The starting design is a helical minibinder, rich in charged residues, that has no dependable modelled position on its target, an archaeal CRISPR-associated endoribonuclease Cas2. All structures and outcomes here come from computation, not from experiment.

Target sequence: MYLIIVYDVGVERLDAVRQYLKTQLTWIQNSVFEGPATPSQLAAIKKTLSELIDKTNDSIIFYILRNKKVMKKKTLGVTKGTISNIL

Starting design: DEEDDEEFTEEEREFFRENPRFNGRLAFVDFVERVAEEADDGEDRDDLRDFLRDLRRFIRSRRAAARARQ

Structure prediction before any mutation:
């Protein structure tokens, strides 16, 4: 699967989230990471992020693609593989 | 606020410049728009347009929440 993570995290937690995601995914730009992931890796990322954020003030959206071809303009069935989670 | 404009307004852009947590989201919206416009398949384009709408709504809702705490 291919992940896109967009987050909205307070400045006091921003560096911790950013540094963790740099170990897992590719930084695209401020507050946006993307990359290939397995189901096990996605679960670990969700767990770690849930430990790093303040669920009252922070929010994360996870977008799941079949693969990165959709993002690189290759023909691809982006069907029911798209999932958005807001924390 | 001026959230119903498809592009972010100048007021929104100023807010994003003053609030680093929003800084990269404008560029990412532009990127997703470009990918959607160049999509080979109508279903892919529609899916990317849905993502784009969710993303703009997410960003605007977070701006509104931040302003409400002020």

Each mutant is compared with the baseline, the best design up to that point. Substitutions are always in the binder, and target residues are marked as such.

Q: What does D44N do in helix 3, where D44 has no reliable contacts to go by?

A: The mutant ranks lower. It also lacks a settled position, so contacts cannot explain the difference.

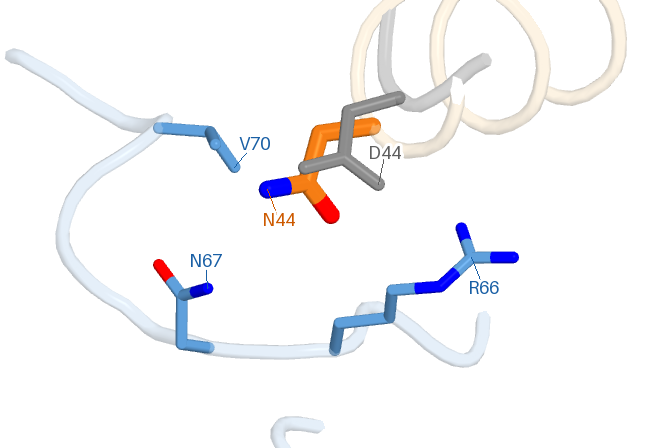
D44N near target R66, N67 and V70, with the starting binder overlaid on the new pose; the old side chain is gray, the new one orange and target residues blue. The close-ups each come from a single predicted structure, whose polar contacts are dashed; the discussion ignores those that don't recur across predictions.

Q: How do F31E in helix 2 and E43R in helix 3 fare, neither original residue having a known partner?

A: The pair is predicted to be beneficial and becomes the baseline. The binder now settles on the target, with E31 against target V78 and R43 near the like charge of target R66. These contacts do not explain the gain, and neither substitution can be credited alone.

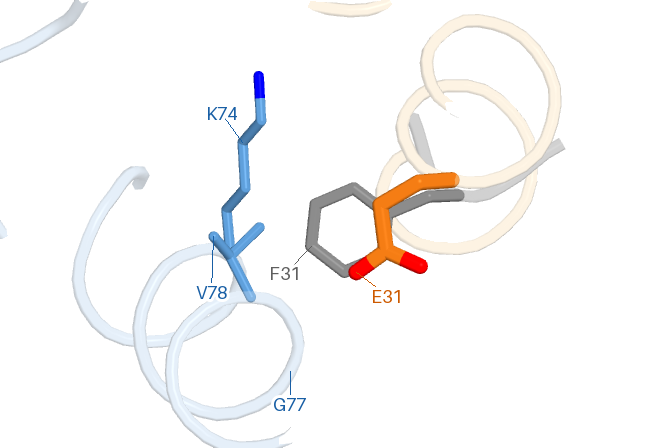
F31E with target K74, G77 and V78, the old binder overlaid on the new pose.

Q: R43 lies near target R66, while F58, also in helix 3, covers target V6, Y7, D8, S59, I60 and I61. What follows from R43M with F58A?

A: This is a far poorer predicted binder, and its placement becomes uncertain. Alanine cannot cover the strand surface that the ring did, which is the likely cause, though R43M may contribute.

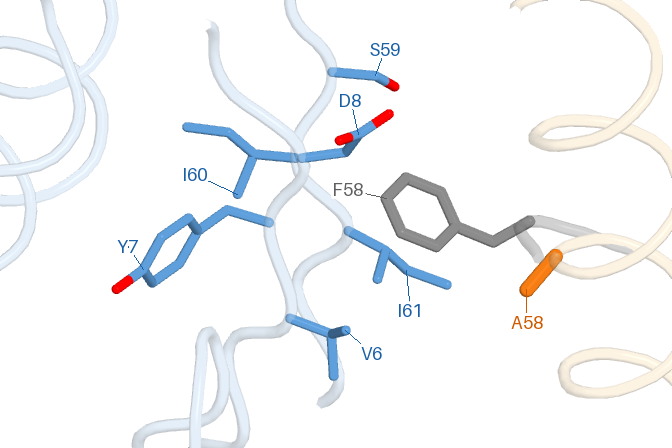
F58A overlaid on the baseline pose, with target V6 to D8 and S59 to I61.

Q: R25 in helix 2 forms a salt bridge with target D8 and a hydrogen bond to the target Y7 backbone, and loop residue D40 pairs with target K73. What about R25L with D40Y?

A: The predicted effect is neutral. The binder shifts, L25 rests against target S31, Y40 finds no lasting partner, and binder G24 loses its backbone hydrogen bond to target Q29. The lost salt bridges appear dispensable in this shifted arrangement.

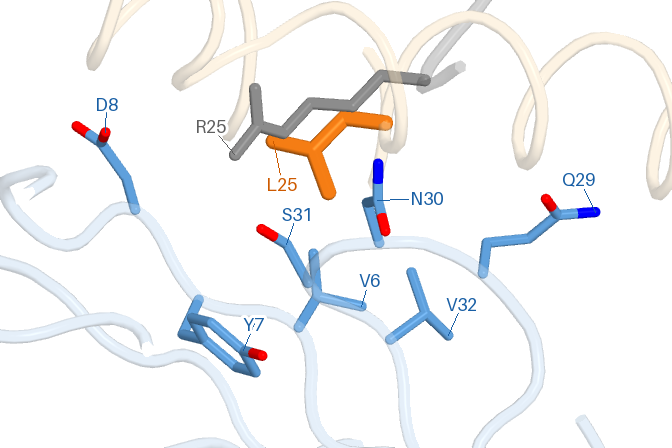
R25L with target V6 to D8 and Q29 to V32.

Q: F28 in helix 2 lies against target Q29, V32 and K74. How does F28Q compare?

A: It is predicted to bind more weakly. The binder no longer docks reliably, perhaps because a flexible, polar glutamine cannot replace the broad face of an aromatic ring.

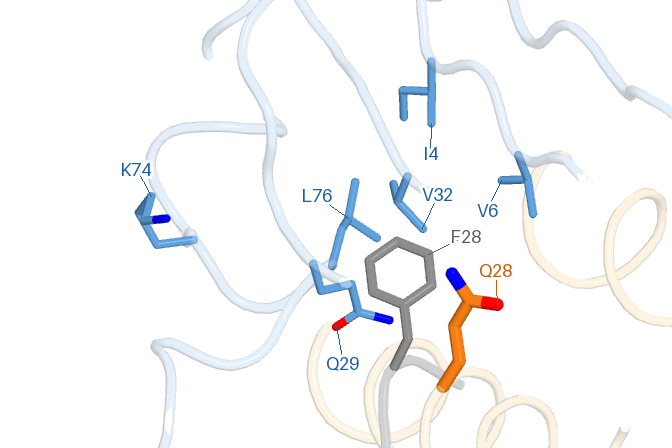
F28Q with target I4, V6, Q29, V32, K74 and L76.

Q: What if the same ring is changed by F28Y, along with L48V in helix 3, where leucine touches target V70?

A: The combination is predicted to be strongly deleterious, and no clear binding mode remains. Valine is shorter and less suited to helices than leucine, so it may fail to reach target V70, but the two effects cannot be separated here.

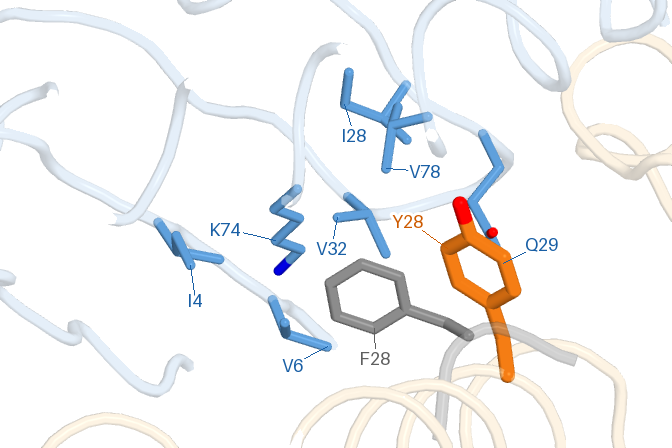
F28Y overlaid on the baseline pose, with target I4, V6, I28, Q29, V32, K74 and V78.

Q: In helix 2, R34 only grazes target G77, and E38 target K73. What comes of R34I with E38A?

A: The mutant ranks far lower and loses its defined position. Such faint contacts do not account for so large a drop.

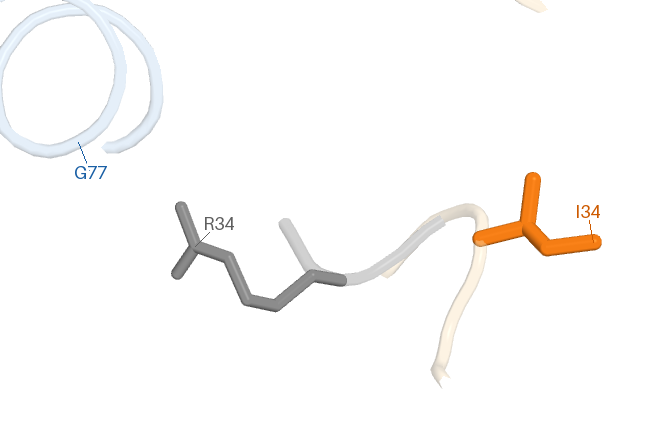
R34I overlaid on the baseline pose, with target G77.

Q: What does R34M do alone at that glancing contact with target G77?

A: It is predicted to be tolerated, with no real gain. M34 makes no lasting contact, while binder R25 picks up target V6 and binder F28 picks up target M71. The charge at 34 seems unnecessary, which points to the branched isoleucine or to E38A in the previous mutant.

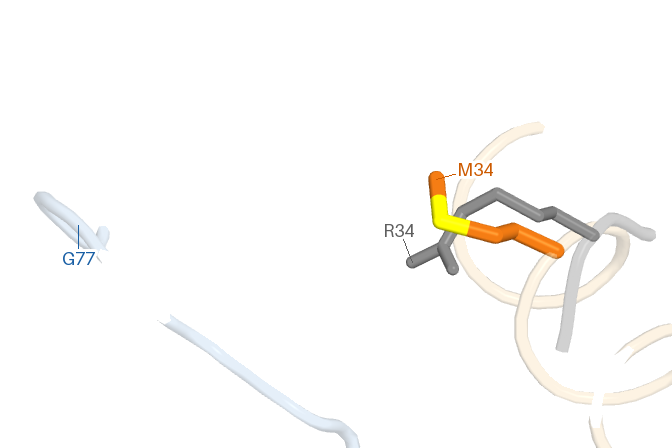
R34M with target G77.

Q: F51 in helix 3 sits against target I4 and Y63, with a backbone hydrogen bond to the latter. What is the effect of F51L?

A: The mutant is predicted to bind far more tightly and becomes the baseline. L51 keeps the same contacts, but helix 2 resettles. Binder R25 gains target V6, binder A27 gains target Q29, and binder F28 trades target Q29 for I4. Binder G24 loses its hydrogen bond to target Q29, and binder E31 leaves target V78. The smaller leucine probably lets both helices fit the hydrophobic strand surface more closely.

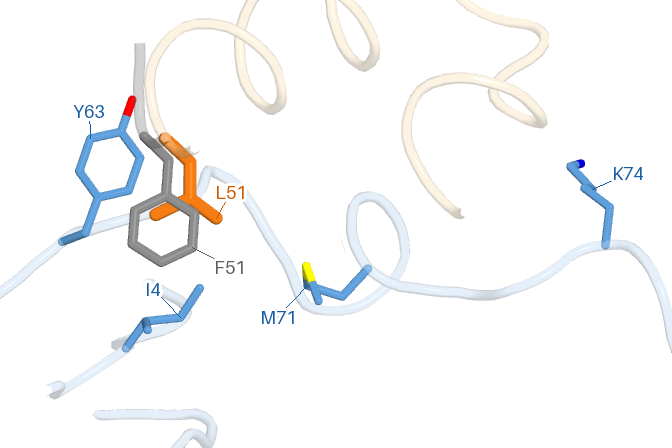
F51L with target I4, Y63, M71 and K74.

Q: G24 in helix 2 brushes target Q29, N30 and V32, and F28 now contacts target I4, V6, I28, V32 and M71. How does G24Q with F28Y fare?

A: It is a much poorer predicted binder. Q24 meets target N30, while Y28 hydrogen-bonds to target E34 and exchanges target M71 for Q29. Binder L48 gains target M71, and binder A27 loses target Q29. A side chain in place of glycine may crowd the target loop at N30, although G24Q is not tested alone.

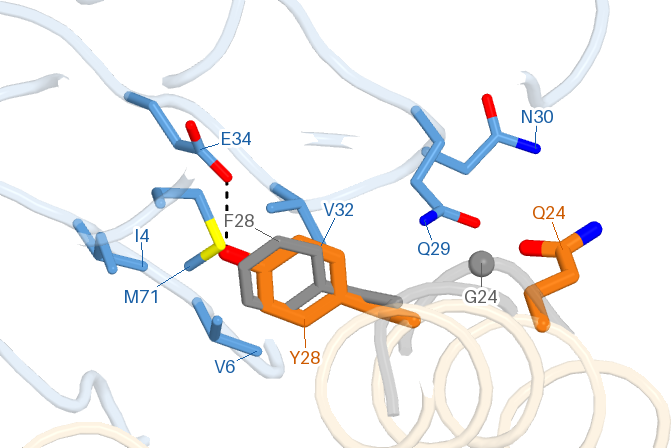
F28Y and G24Q with target I4, V6, Q29, N30, V32, E34 and M71.

Q: R62 in helix 3 lies along target D8 and S59, forming a salt bridge with D8 and a hydrogen bond to the target N57 backbone. What does R62V do?

A: It is predicted to be damaging. V62 still touches target D8, and binder R25 gains target S31, but both polar links from position 62 are gone. This acidic spot seems to favor a long, positive side chain.

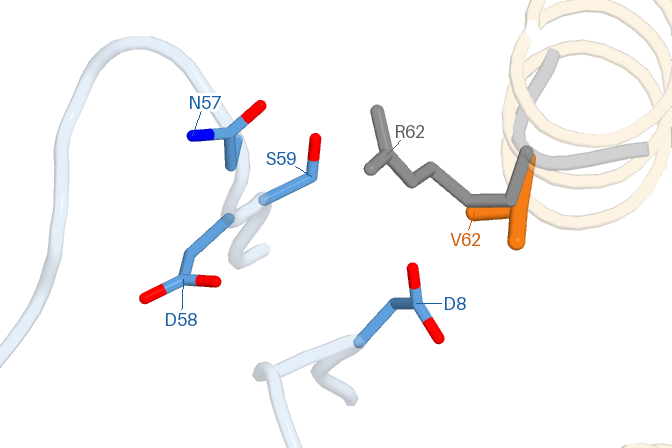
R62V with target D8, N57, D58 and S59.

Q: With F28 still on the patch around target I4 and V32, and D54 in helix 3 against target Y63, what results from F28Y with D54E?

A: The pair is predicted to be advantageous and is carried forward as the baseline. Y28 contacts target I4, I28 and V32 and hydrogen-bonds to target E34, while E54 stays against target Y63. Binder L48 gains target M71, and binder L51 loses its backbone hydrogen bond. The new hydroxyl bond may help, as may glutamate's greater reach and helix preference. That bond also formed alongside G24Q, however, so it is not sufficient. The earlier F28Y losses may owe more to the accompanying substitutions.

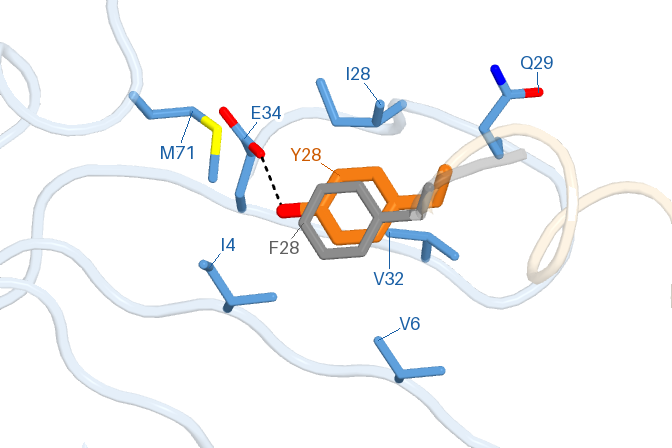
F28Y with target I4, V6, I28, Q29, V32, E34 and M71.

Q: How does R62E fare, given the arginine's links to target D8, S59 and the N57 backbone?

A: Predicted binding is far weaker, and the binder has no reliable placement. Glutamate removes the salt bridge, as valine did, and probably also repels target D8.

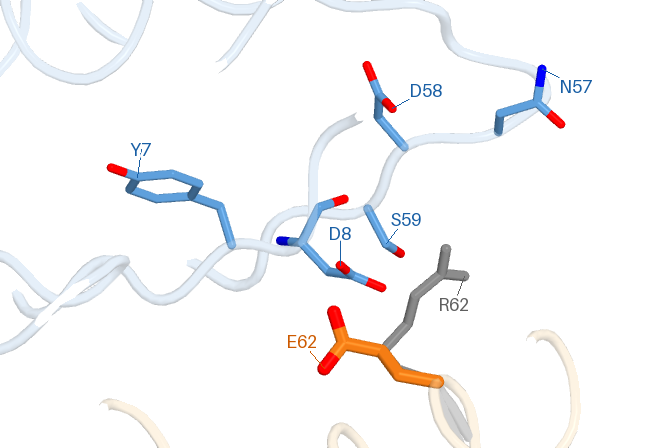
R62E overlaid on the baseline pose, with target Y7, D8 and N57 to S59.

Q: D44 and D47 in helix 3 both form salt bridges with target R66, and D44 also touches target V70. What about D44N with D47E?

A: The mutant ranks about level with the baseline. N44 hydrogen-bonds to target R66 and keeps target V70. E47 retains the salt bridge, bonds to the target R66 backbone and lies against target L65, R66 and V70. The longer glutamate may offset the lost charge, which would fit D44N ranking lower alone in the starting design.

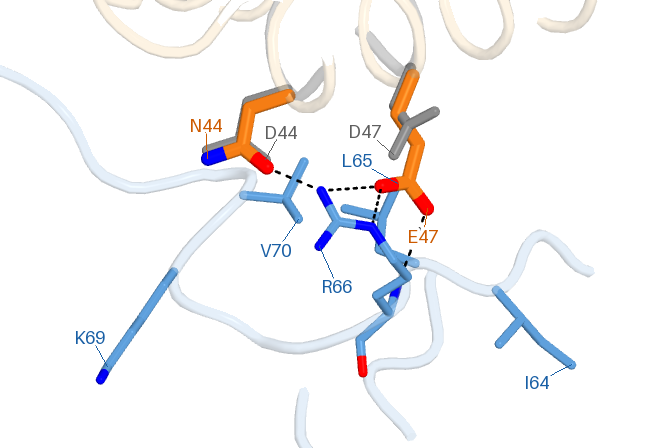
D47E and D44N with target I64, L65, R66, K69 and V70.

Q: D40 now has no lasting target partner, and L48 rests on target V70 and M71. What does D40Y with L48V do?

A: It ranks far lower, with no dependable docking. D40Y appeared in a neutral mutant earlier, whereas both mutants containing L48V lose their placement. Shortening this leucine is therefore the likelier cause.

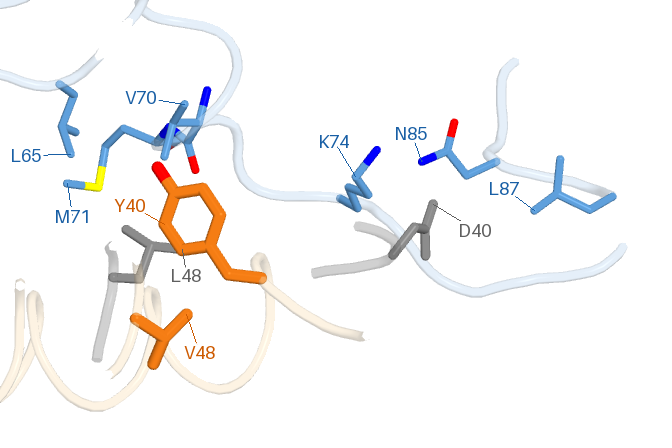
D40Y and L48V overlaid on the baseline pose, with target L65, V70, M71, K74, N85 and L87.

Q: L51 contacts target I4 and Y63, and E54 also touches that tyrosine. How do L51F and E54R fare together?

A: They are predicted to be highly deleterious. Both new residues keep the same partners, binder Y28 regains target Q29, and binder D47 gains a backbone hydrogen bond to target Y63. The earlier benefit of F51L suggests that the ring fits poorly here, though the charge reversal at 54 may add to the loss.

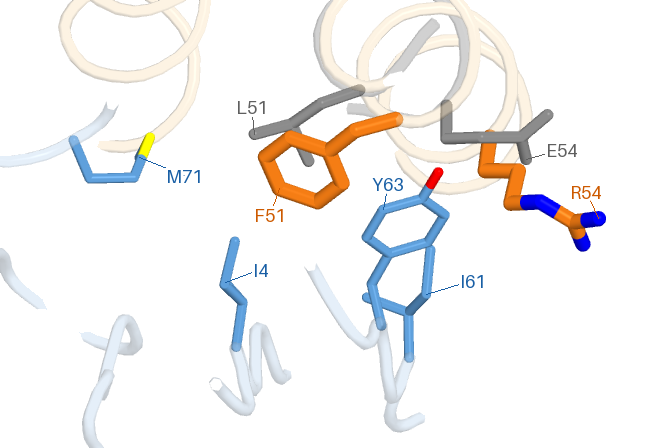
L51F and E54R with target I4, I61, Y63 and M71.

Q: R21 in helix 2 forms a salt bridge with target D8, and D50 in helix 3 hydrogen-bonds to target Y63. What happens with R21Q and D50S?

A: Predicted binding is essentially unchanged, so the baseline stays. Q21 has no lasting contact and S50 only skims target Y63, while binder Y28 gains target V6 and binder L51 recovers its backbone hydrogen bond. Binder R25 and R62 may be enough to satisfy target D8.

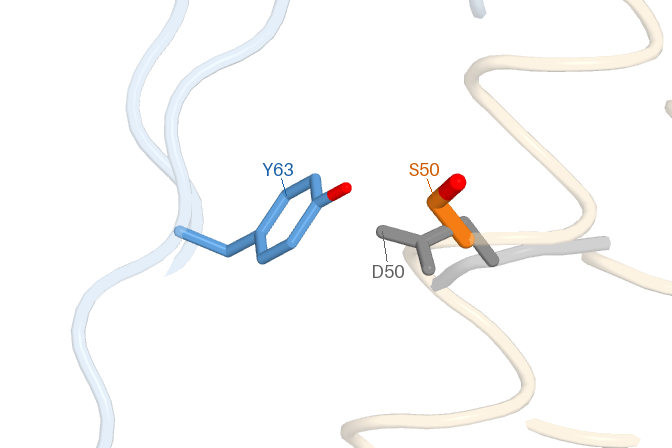
D50S with target Y63.

The best design overall carries F28Y, F31E, E43R, F51L and D54E. It is a far better predicted binder than the start, and its interface is modelled with confidence.

Final design: DEEDDEEFTEEEREFFRENPRFNGRLAYVDEVERVAEEADDGRDRDDLRDLLRELRRFIRSRRAAARARQ

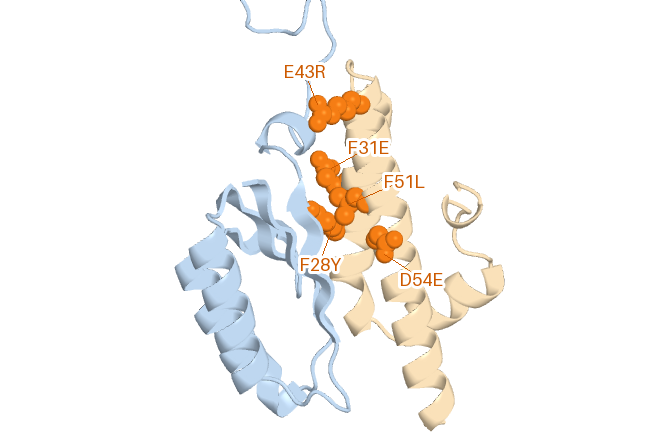
The final complex, with the target pale blue, the binder pale orange and side chains that differ from the start as orange spheres.

Against Cas2, the predictions favor a hydrophobic center presented by binder helices 2 and 3. They favor leucine at 51, against target I4 and Y63, and an aromatic ring at 28, where tyrosine can also reach target E34. Mutants with paired substitutions suggest keeping F58 over the strands around target V6 and I61, and L48 against target V70 and M71.

At the edges, the predictions favor arginine at 62 for target D8, and the best design offers acidic residues at 44 and 47 to target R66. Binder positions 21, 25, 40 and 50 appear more forgiving, and 34 accepts methionine. The clearest things to avoid are valine or glutamate at 62, phenylalanine at 51 and glutamine at 28. Smaller side chains at 48 or 58, glutamine at 24, and R34I combined with E38A also look risky.